Q: The target is a TIR domain-containing protein from an unclassified Exiguobacterium, possibly just one domain of it: MNFFNKNDLLSVGRKEVNNQIYSENSSSILKRRYINFQSSKTYDIFLSHSFQDADLILGFTKELEKRGYSVYVDWIEDGQLDRSNVNTATANQLKFRMKHCKCLLYISTDNSSFSKWMPWELGYFDGMKGKIAVVPVVDSDTFKGPYKGQEYLGLYSYITYAEAIYVNHLDGSRNVFFEWIRSTRR

The starting design is an 87-residue minibinder: MTPDERALERLEEAKELAGRVAAAPEPDLALTAEAVDRLIDVLSEMPGLSPDVAIRVGVQGMEYYYVLKKSDPRAAARAEPYLRDYM

Co-folded model of the target and the binder:
């Protein structure tokens, strides 16, 4: 059982950037995906992430899509949705998008602690559906033992992977992610 | 229909059955055996697929396998020879 490795995810993201017909970076690819989103479609996963992690997030999205999951990545244009500040228009759009997702994955990186919206997204989704898991992203493959979240993050199940993706619950049980997302378990 | 396209259709069938196995309130051995059969059908075709499609079949097949193994380890064991490179 491993946490997702930062460099592995960055490698996947860079490969996707290099596969583009146009010389796009990860932020541009994610923005294009957001613009093409169809509001009525239900997605498996709302991916809660720091704006500063775009390369890593593209890589993680590709890993999930390879495994057959549909992923909604919130990418917001400057001047249309202001994620730099808390405001009603941004909150309303995020609530609407989360409503169309089966679960929320909270991507825990060094940049996550600086996000104004990730803690709010987590709280809102918890109150709405409660189907939440934290995705620890680490620099080393040698981490052993259970995830210890900063403050309230320790209240949620966490993601590891091996031959499959696993949700690890606070009671020490685990589910294959494919099973968990289809279950009634929070 | 190309071999890749056929395999992706069969992968979707395997996914649907694995989802039904996962959703069952208690183990359904007949459904699990059927789901294992559909999984084997697509896994057995992997040598004839493009590399990208073969990887998708194998990676998704591993998740379905663990769902099926939880329901009926003996039935799921029939798929193991086809998944050796992922174990």
């Amino acid at each position: 059982m491993n946490f997702f490795n930062k460099n592995d995810l960055l490698s996947v993201g860079r490969k996707e950037v290099n596969n583009q017909i146009y010389s796009e970076n990860s932020s541009s690819i994610l923005k294009r995906r957001y613009i093409n989103f169809q509001s009525s479609k239900t997605y498996d996963i709302f991916l809660s992430h720091s704006f500063q992690d775009a390369d890593l997030i593209l890589g993680f999205t590709k890993e999930l899509e390879k495994r057959g999951y549909s992923v909604y990545v919130d990418w917001i244009e400057d001047g249309q949705l202001d994620r730099s500040n808390v405001n009603t228009a941004t909150a309303n759009q995020l609530k609407f998008r989360m409503k169309h997702c089966k679960c929320l994955l909270y991507i825990s990186t060094d940049n996550s602690s600086f996000s104004k919206w990730m803690p709010w997204e987590l709280g809102y989704f918890d109150g709405m559906k409660g189907k939440i898991a934290v995705v620890p992203v680490v620099d080393s493959d040698t981490f052993k033992g259970p995830y210890k979240g900063q403050e309230y993050l320790g209240l949620y199940s966490y993601i590891t992977y091996a031959e499959a993706i696993y949700v690890n619950h606070l009671d020490g049980s685990r589910n294959v992610f494919f099973e968990w997302i289809r279950s009634t378990r929070r | 229909m190309t071999p890749d396209e056929r395999a992706l259709e069969r992968l979707e069938e395997a996914k649907e059955l694995a989802g039904r196995v996962a959703a069952a309130p208690e183990p359904d051995l007949a459904l699990t055996a059927e789901a294992v059969d559909r999984l084997i059908d697509v896994l057995s075709e992997m040598p004839g697929l493009s590399p990208d499609v073969a990887i998708r079949v194998g990676v998704q097949g591993m998740e379905y396998y663990y769902v099926l193994k939880k329901s009926d380890p003996r039935a799921a064991a029939r798929a193991e020879p086809y998944l050796r490179d992922y174990m």

How does it sit on the target?

A: Mostly through helix 3. Binder I55, V59 and Q60 lie along target K66 and R67, while binder M62, E63, Y64, Y66 and V67 cover target Y69, E163 to I165, V176 and F178. Binder K70 forms a salt bridge with target E179. From helix 1, K15 and A18 meet target F178, and A22 meets target E179. All structures and binding outcomes here are computed, not measured.

Q: The first step is M87F, at a binder loop residue with no steady target contact. Does it improve binding?

A: No, predicted binding stays about the same, and the starting design remains the reference, the best so far. The phenylalanine only grazes target E163, probably too lightly to matter.

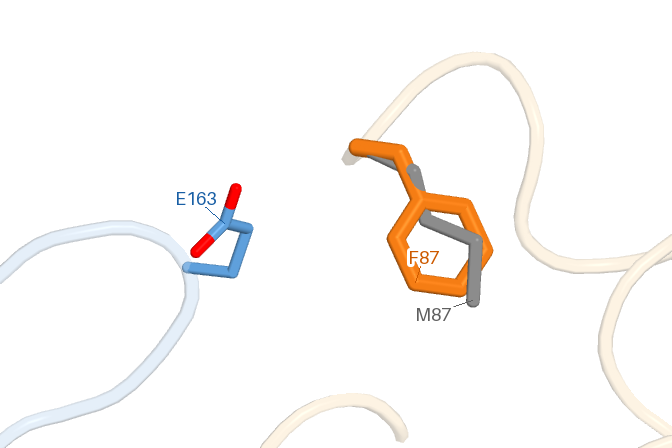
M87F near target E163, with the old side chain gray, the new one orange and target residues blue. Here and below, any dashes link polar atoms that lie close in one sampled model; a bond that most other predictions lack is treated as absent in the text.

Q: Binder I55, in helix 3, rests against target K66. Does I55E damage the interface?

A: No, it likely benefits binding, and I55E joins the reference. The glutamate keeps that packing and adds a salt bridge to K66, while binder R56 now also leans on that lysine. Pairing opposite charges plausibly explains the gain.

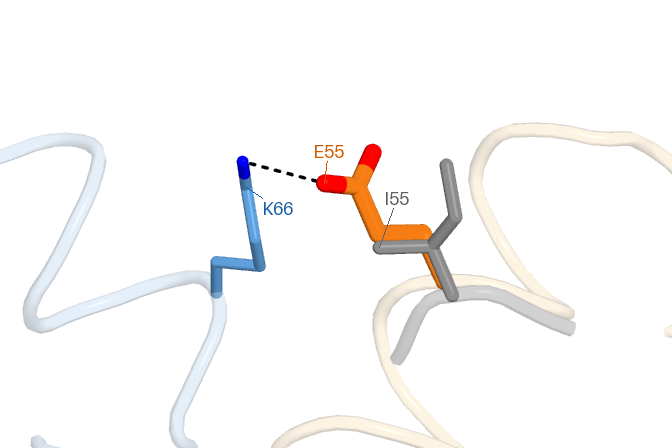
I55E beside target K66.

Q: In this reference, binder M87 brushes target E163. What is the impact of M87F now?

A: Predicted binding strength is essentially unaffected, so M87 stays. The ring skims E163 much as methionine does.

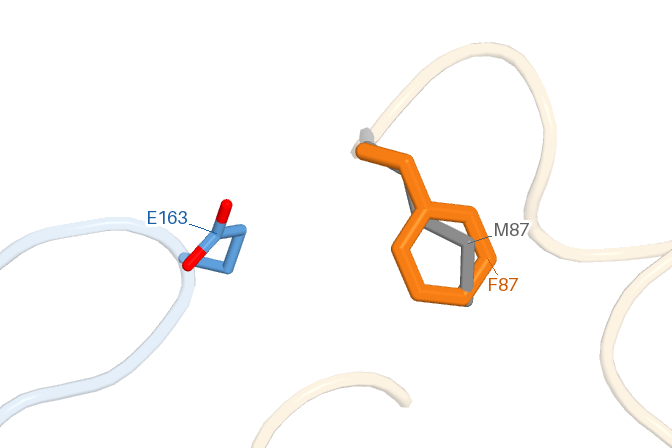
M87F in the I55E design, with target E163.

Q: Binder A30, in helix 2, has no steady target contact. True or false: the A30D variant and the reference bind about equally?

A: True, in the predictions, and the mutation is not kept. The aspartate finds no lasting partner on the target either.

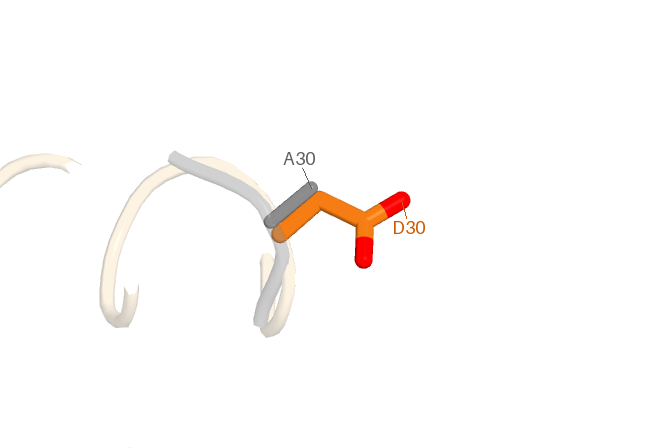
A30D, with no target residue close enough to draw.

Q: Binder P47, also in helix 2, makes no consistent contact with the target. Would P47A hurt binding?

A: Yes, it's predicted to hurt, so proline stays. Alanine doesn't engage the target either, and the contacts don't explain the loss. Proline's restricted backbone may help shape the binder.

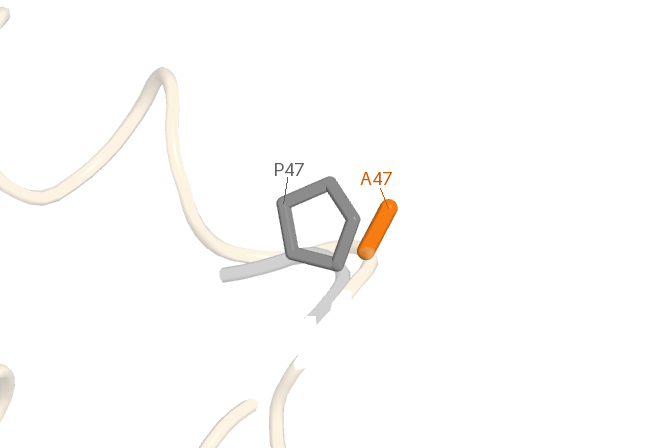
P47A, with no target residue near enough to show.

Q: Binder V59, in helix 3, nestles against target K66 and R67. How does V59Q fare against the reference?

A: It fares worse in the predictions and is dropped. Glutamine keeps the contact with R67 but loses K66. Lysine and arginine have hydrocarbon stems beneath their charged tips, which may suit a nonpolar neighbor better.

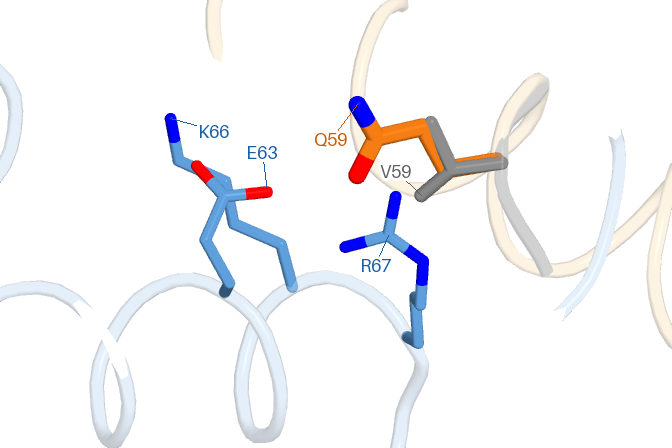
V59Q with the target's E63, K66 and R67.

Q: Binder E63, in helix 3, hydrogen-bonds to target Y69 and the backbone of I165, and sits against Y69, A164 and F178. Does E63V improve binding?

A: No, predicted binding is far worse, and the reference stands. The variant cannot be placed on the target with confidence, so its contacts are unknown. A valine side chain cannot form those hydrogen bonds, which probably anchor the binder.

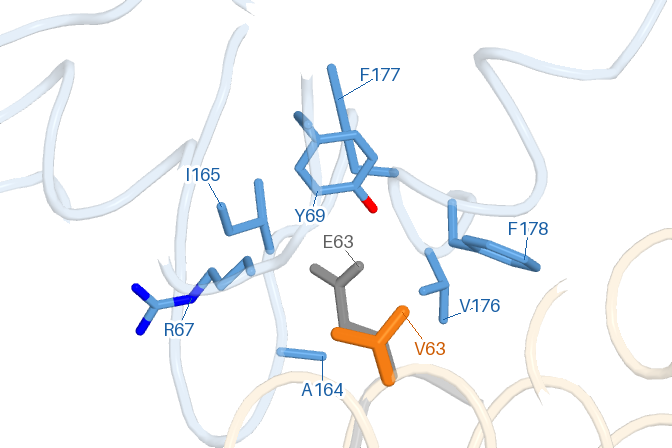
E63V laid onto the reference pose, amid target residues including Y69, A164, I165 and F178.

Q: Does E63Y, replacing that same hydrogen-bonding glutamate, damage the interface?

A: Yes, binding likely suffers greatly, so E63 stays. Again no reliable pose emerges. Tyrosine can hydrogen-bond, but it is bulky and uncharged, which suggests this site depends on glutamate's size and carboxylate.

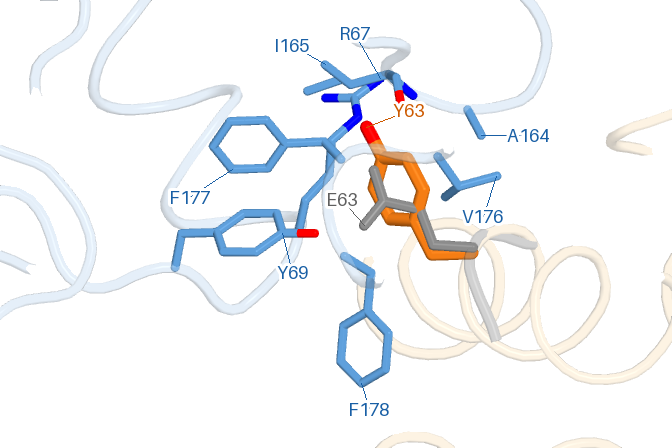
E63Y laid onto the reference pose, with target residues including Y69, A164, I165 and F178.

Q: Binder E80, in helix 4, has no stable contact with the target. What does E80R do to binding strength?

A: Predicted binding strength increases, and the reference now carries I55E and E80R. The arginine has no steady target contact either, so the cause is unclear. Reversing the charge might alter long-range electrostatics or interactions within the binder.

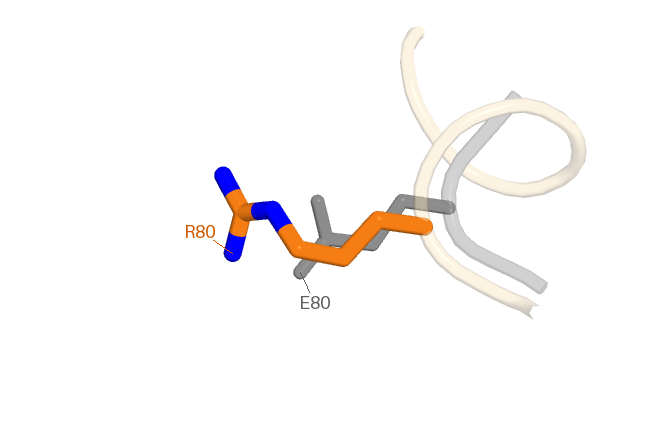
E80R, with no target residue within drawing range.

Q: The next step is V59D, at the binder valine lying against target K66 and R67. True or false: it binds about as well as the reference?

A: False; it is predicted to bind far worse and is discarded. Despite its opposite charge, aspartate hardly reaches either residue, and binder E63 loses its contact with target F178. Shielding a short, charged side chain from water without a salt bridge is probably costly.

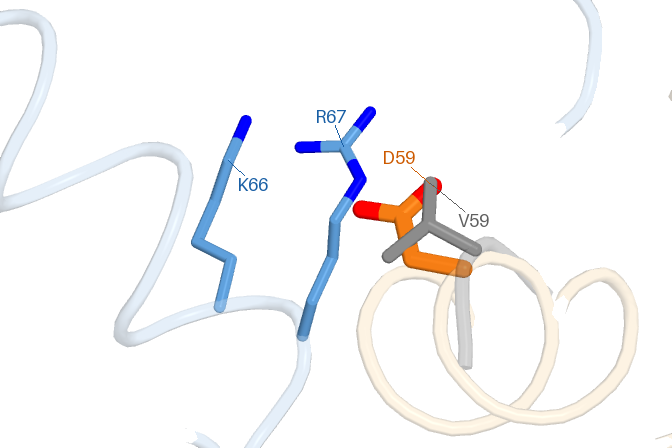
V59D beside target K66 and R67.

Q: Binder R56, in helix 3, leans on target K66. Would R56H hurt binding?

A: Yes, it's expected to hurt, so R56 stays. Histidine still touches K66 and even adds a hydrogen bond to its backbone, so the contacts don't account for the decline. Arginine's length or charge may matter.

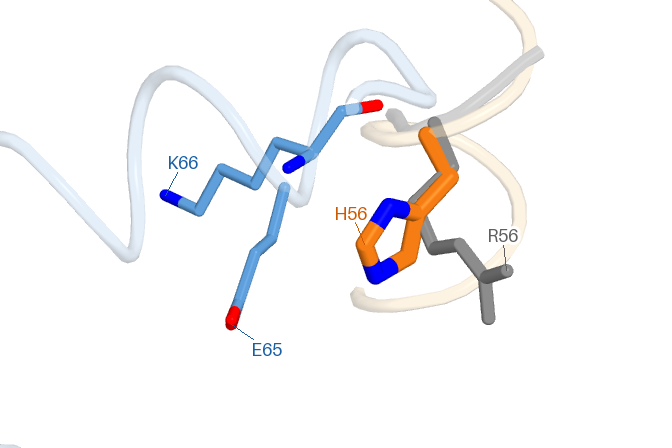
R56H with target E65 and K66.

Q: Binder E55 lies against target K66 and forms a salt bridge with it. How does E55R compare with the reference?

A: It fares far worse in the predictions, and E55 is retained. Arginine still meets K66, but the salt bridge is gone. Binder K15 also loses a hydrogen bond to target G68, and binder E63 and K70 lose their packing with target F178 and E179, respectively. Repulsion from K66 may shift the whole interface.

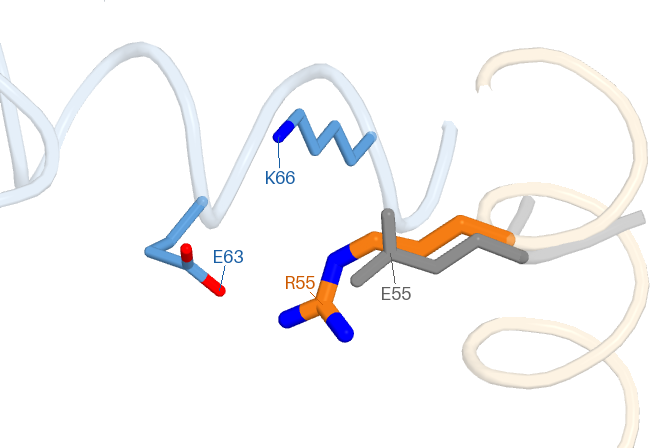
E55R with the target's E63 and K66.

Q: Back at binder V59, which touches target K66 and R67, does V59A improve binding?

A: No, predicted binding stays about the same, and the reference keeps valine. Alanine contacts only K66. Binder Y66 gains a hydrogen bond to target E163, while binder K15 loses its bond to target G68 and binder E63 loses packing with target Y69 and V176. These shifts may offset each other, and being nonpolar seems to matter more here than valine's bulk.

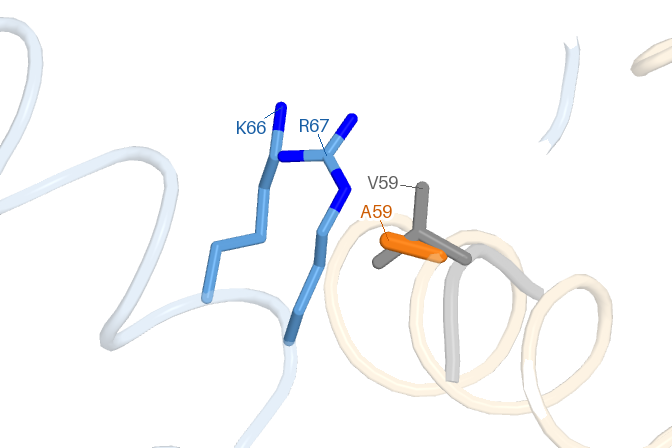
V59A beside target K66 and R67.

Q: Binder K15, in helix 1, hydrogen-bonds to the backbone of target G68 and rests on target F178, near the target's like-charged R182. Does K15G damage the interface?

A: Yes, binding likely suffers badly, so K15 stays. Glycine scarcely touches F178, and the G68 bond disappears. Binder Q60 also loses its hydrogen bond to the backbone of target K66, and binder K70 its packing with target E179. Lysine's contacts apparently outweigh any repulsion from R182, and glycine may also loosen the helix.

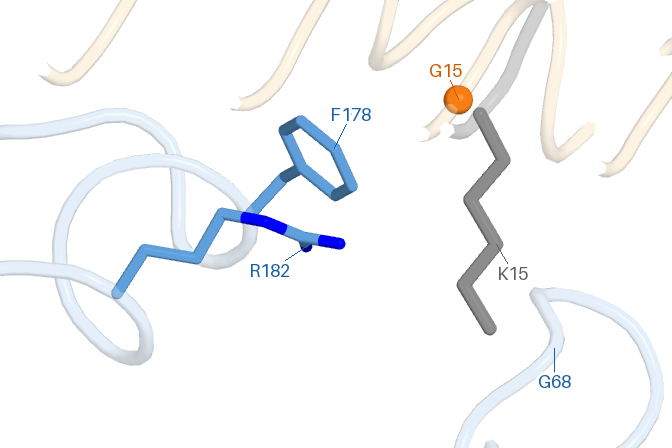
K15G with target G68, F178 and R182.

Q: With E80R now present, binder V59 still sits against target K66 and R67. What is the impact of V59Q in this background?

A: Predicted binding strength decreases sharply, and the reference is unchanged. This time glutamine touches both residues and hydrogen-bonds to R67, and binder Q60 gains contact with target G68. But binder E63 loses its packing with target Y69, V176 and F178. Accommodating the longer, polar side chain seems to unsettle a more valuable contact nearby.

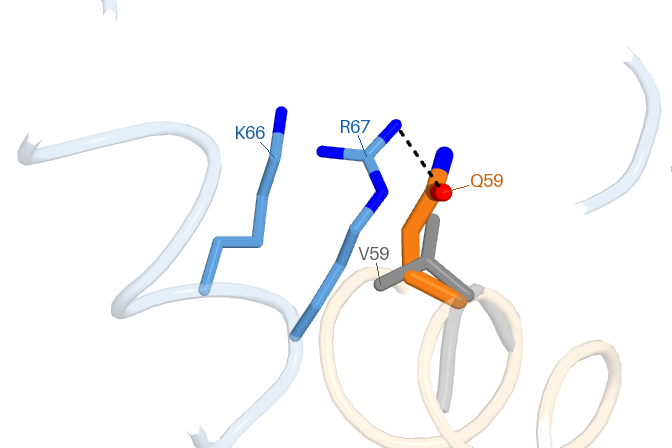
V59Q in the design carrying E80R, with target K66 and R67.

Q: Which design is best overall?

A: The one carrying I55E and E80R. It is predicted to bind far better than the start, with a confidently modelled interface.

Its sequence is: MTPDERALERLEEAKELAGRVAAAPEPDLALTAEAVDRLIDVLSEMPGLSPDVAERVGVQGMEYYYVLKKSDPRAAARARPYLRDYM

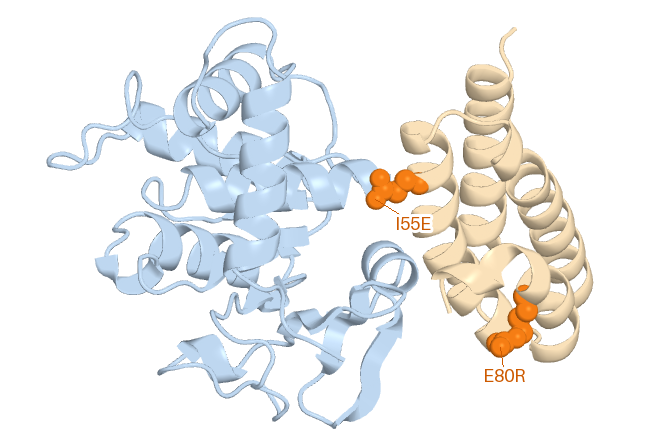
The final complex, with the target pale blue, the binder pale orange and the I55E and E80R side chains as orange spheres.

Q: What does this target want from a binder?

A: The predictions favor an interface carried by helix 3 and supported by helix 1. They favor glutamate at binder position 63, hydrogen-bonding to target Y69 and the I165 backbone, and glutamate at 55, pairing with target K66. Binder position 59 suits a small nonpolar side chain, valine or alanine, and 56 does better with arginine than histidine. Lysine at binder position 15 reaches target G68 and F178. Binder A18, Y64 and V67 also surround F178, and binder K70 pairs with target E179, though no step tests these. Away from the interface, the predictions prefer binder P47 and R80, for reasons the contacts don't reveal.

They disfavor arginine at binder position 55, glutamine or aspartate at 59, valine or tyrosine at 63, and glycine at 15. An added hydrogen bond does not by itself improve predicted binding, especially when the packing around binder E63 is lost along with it.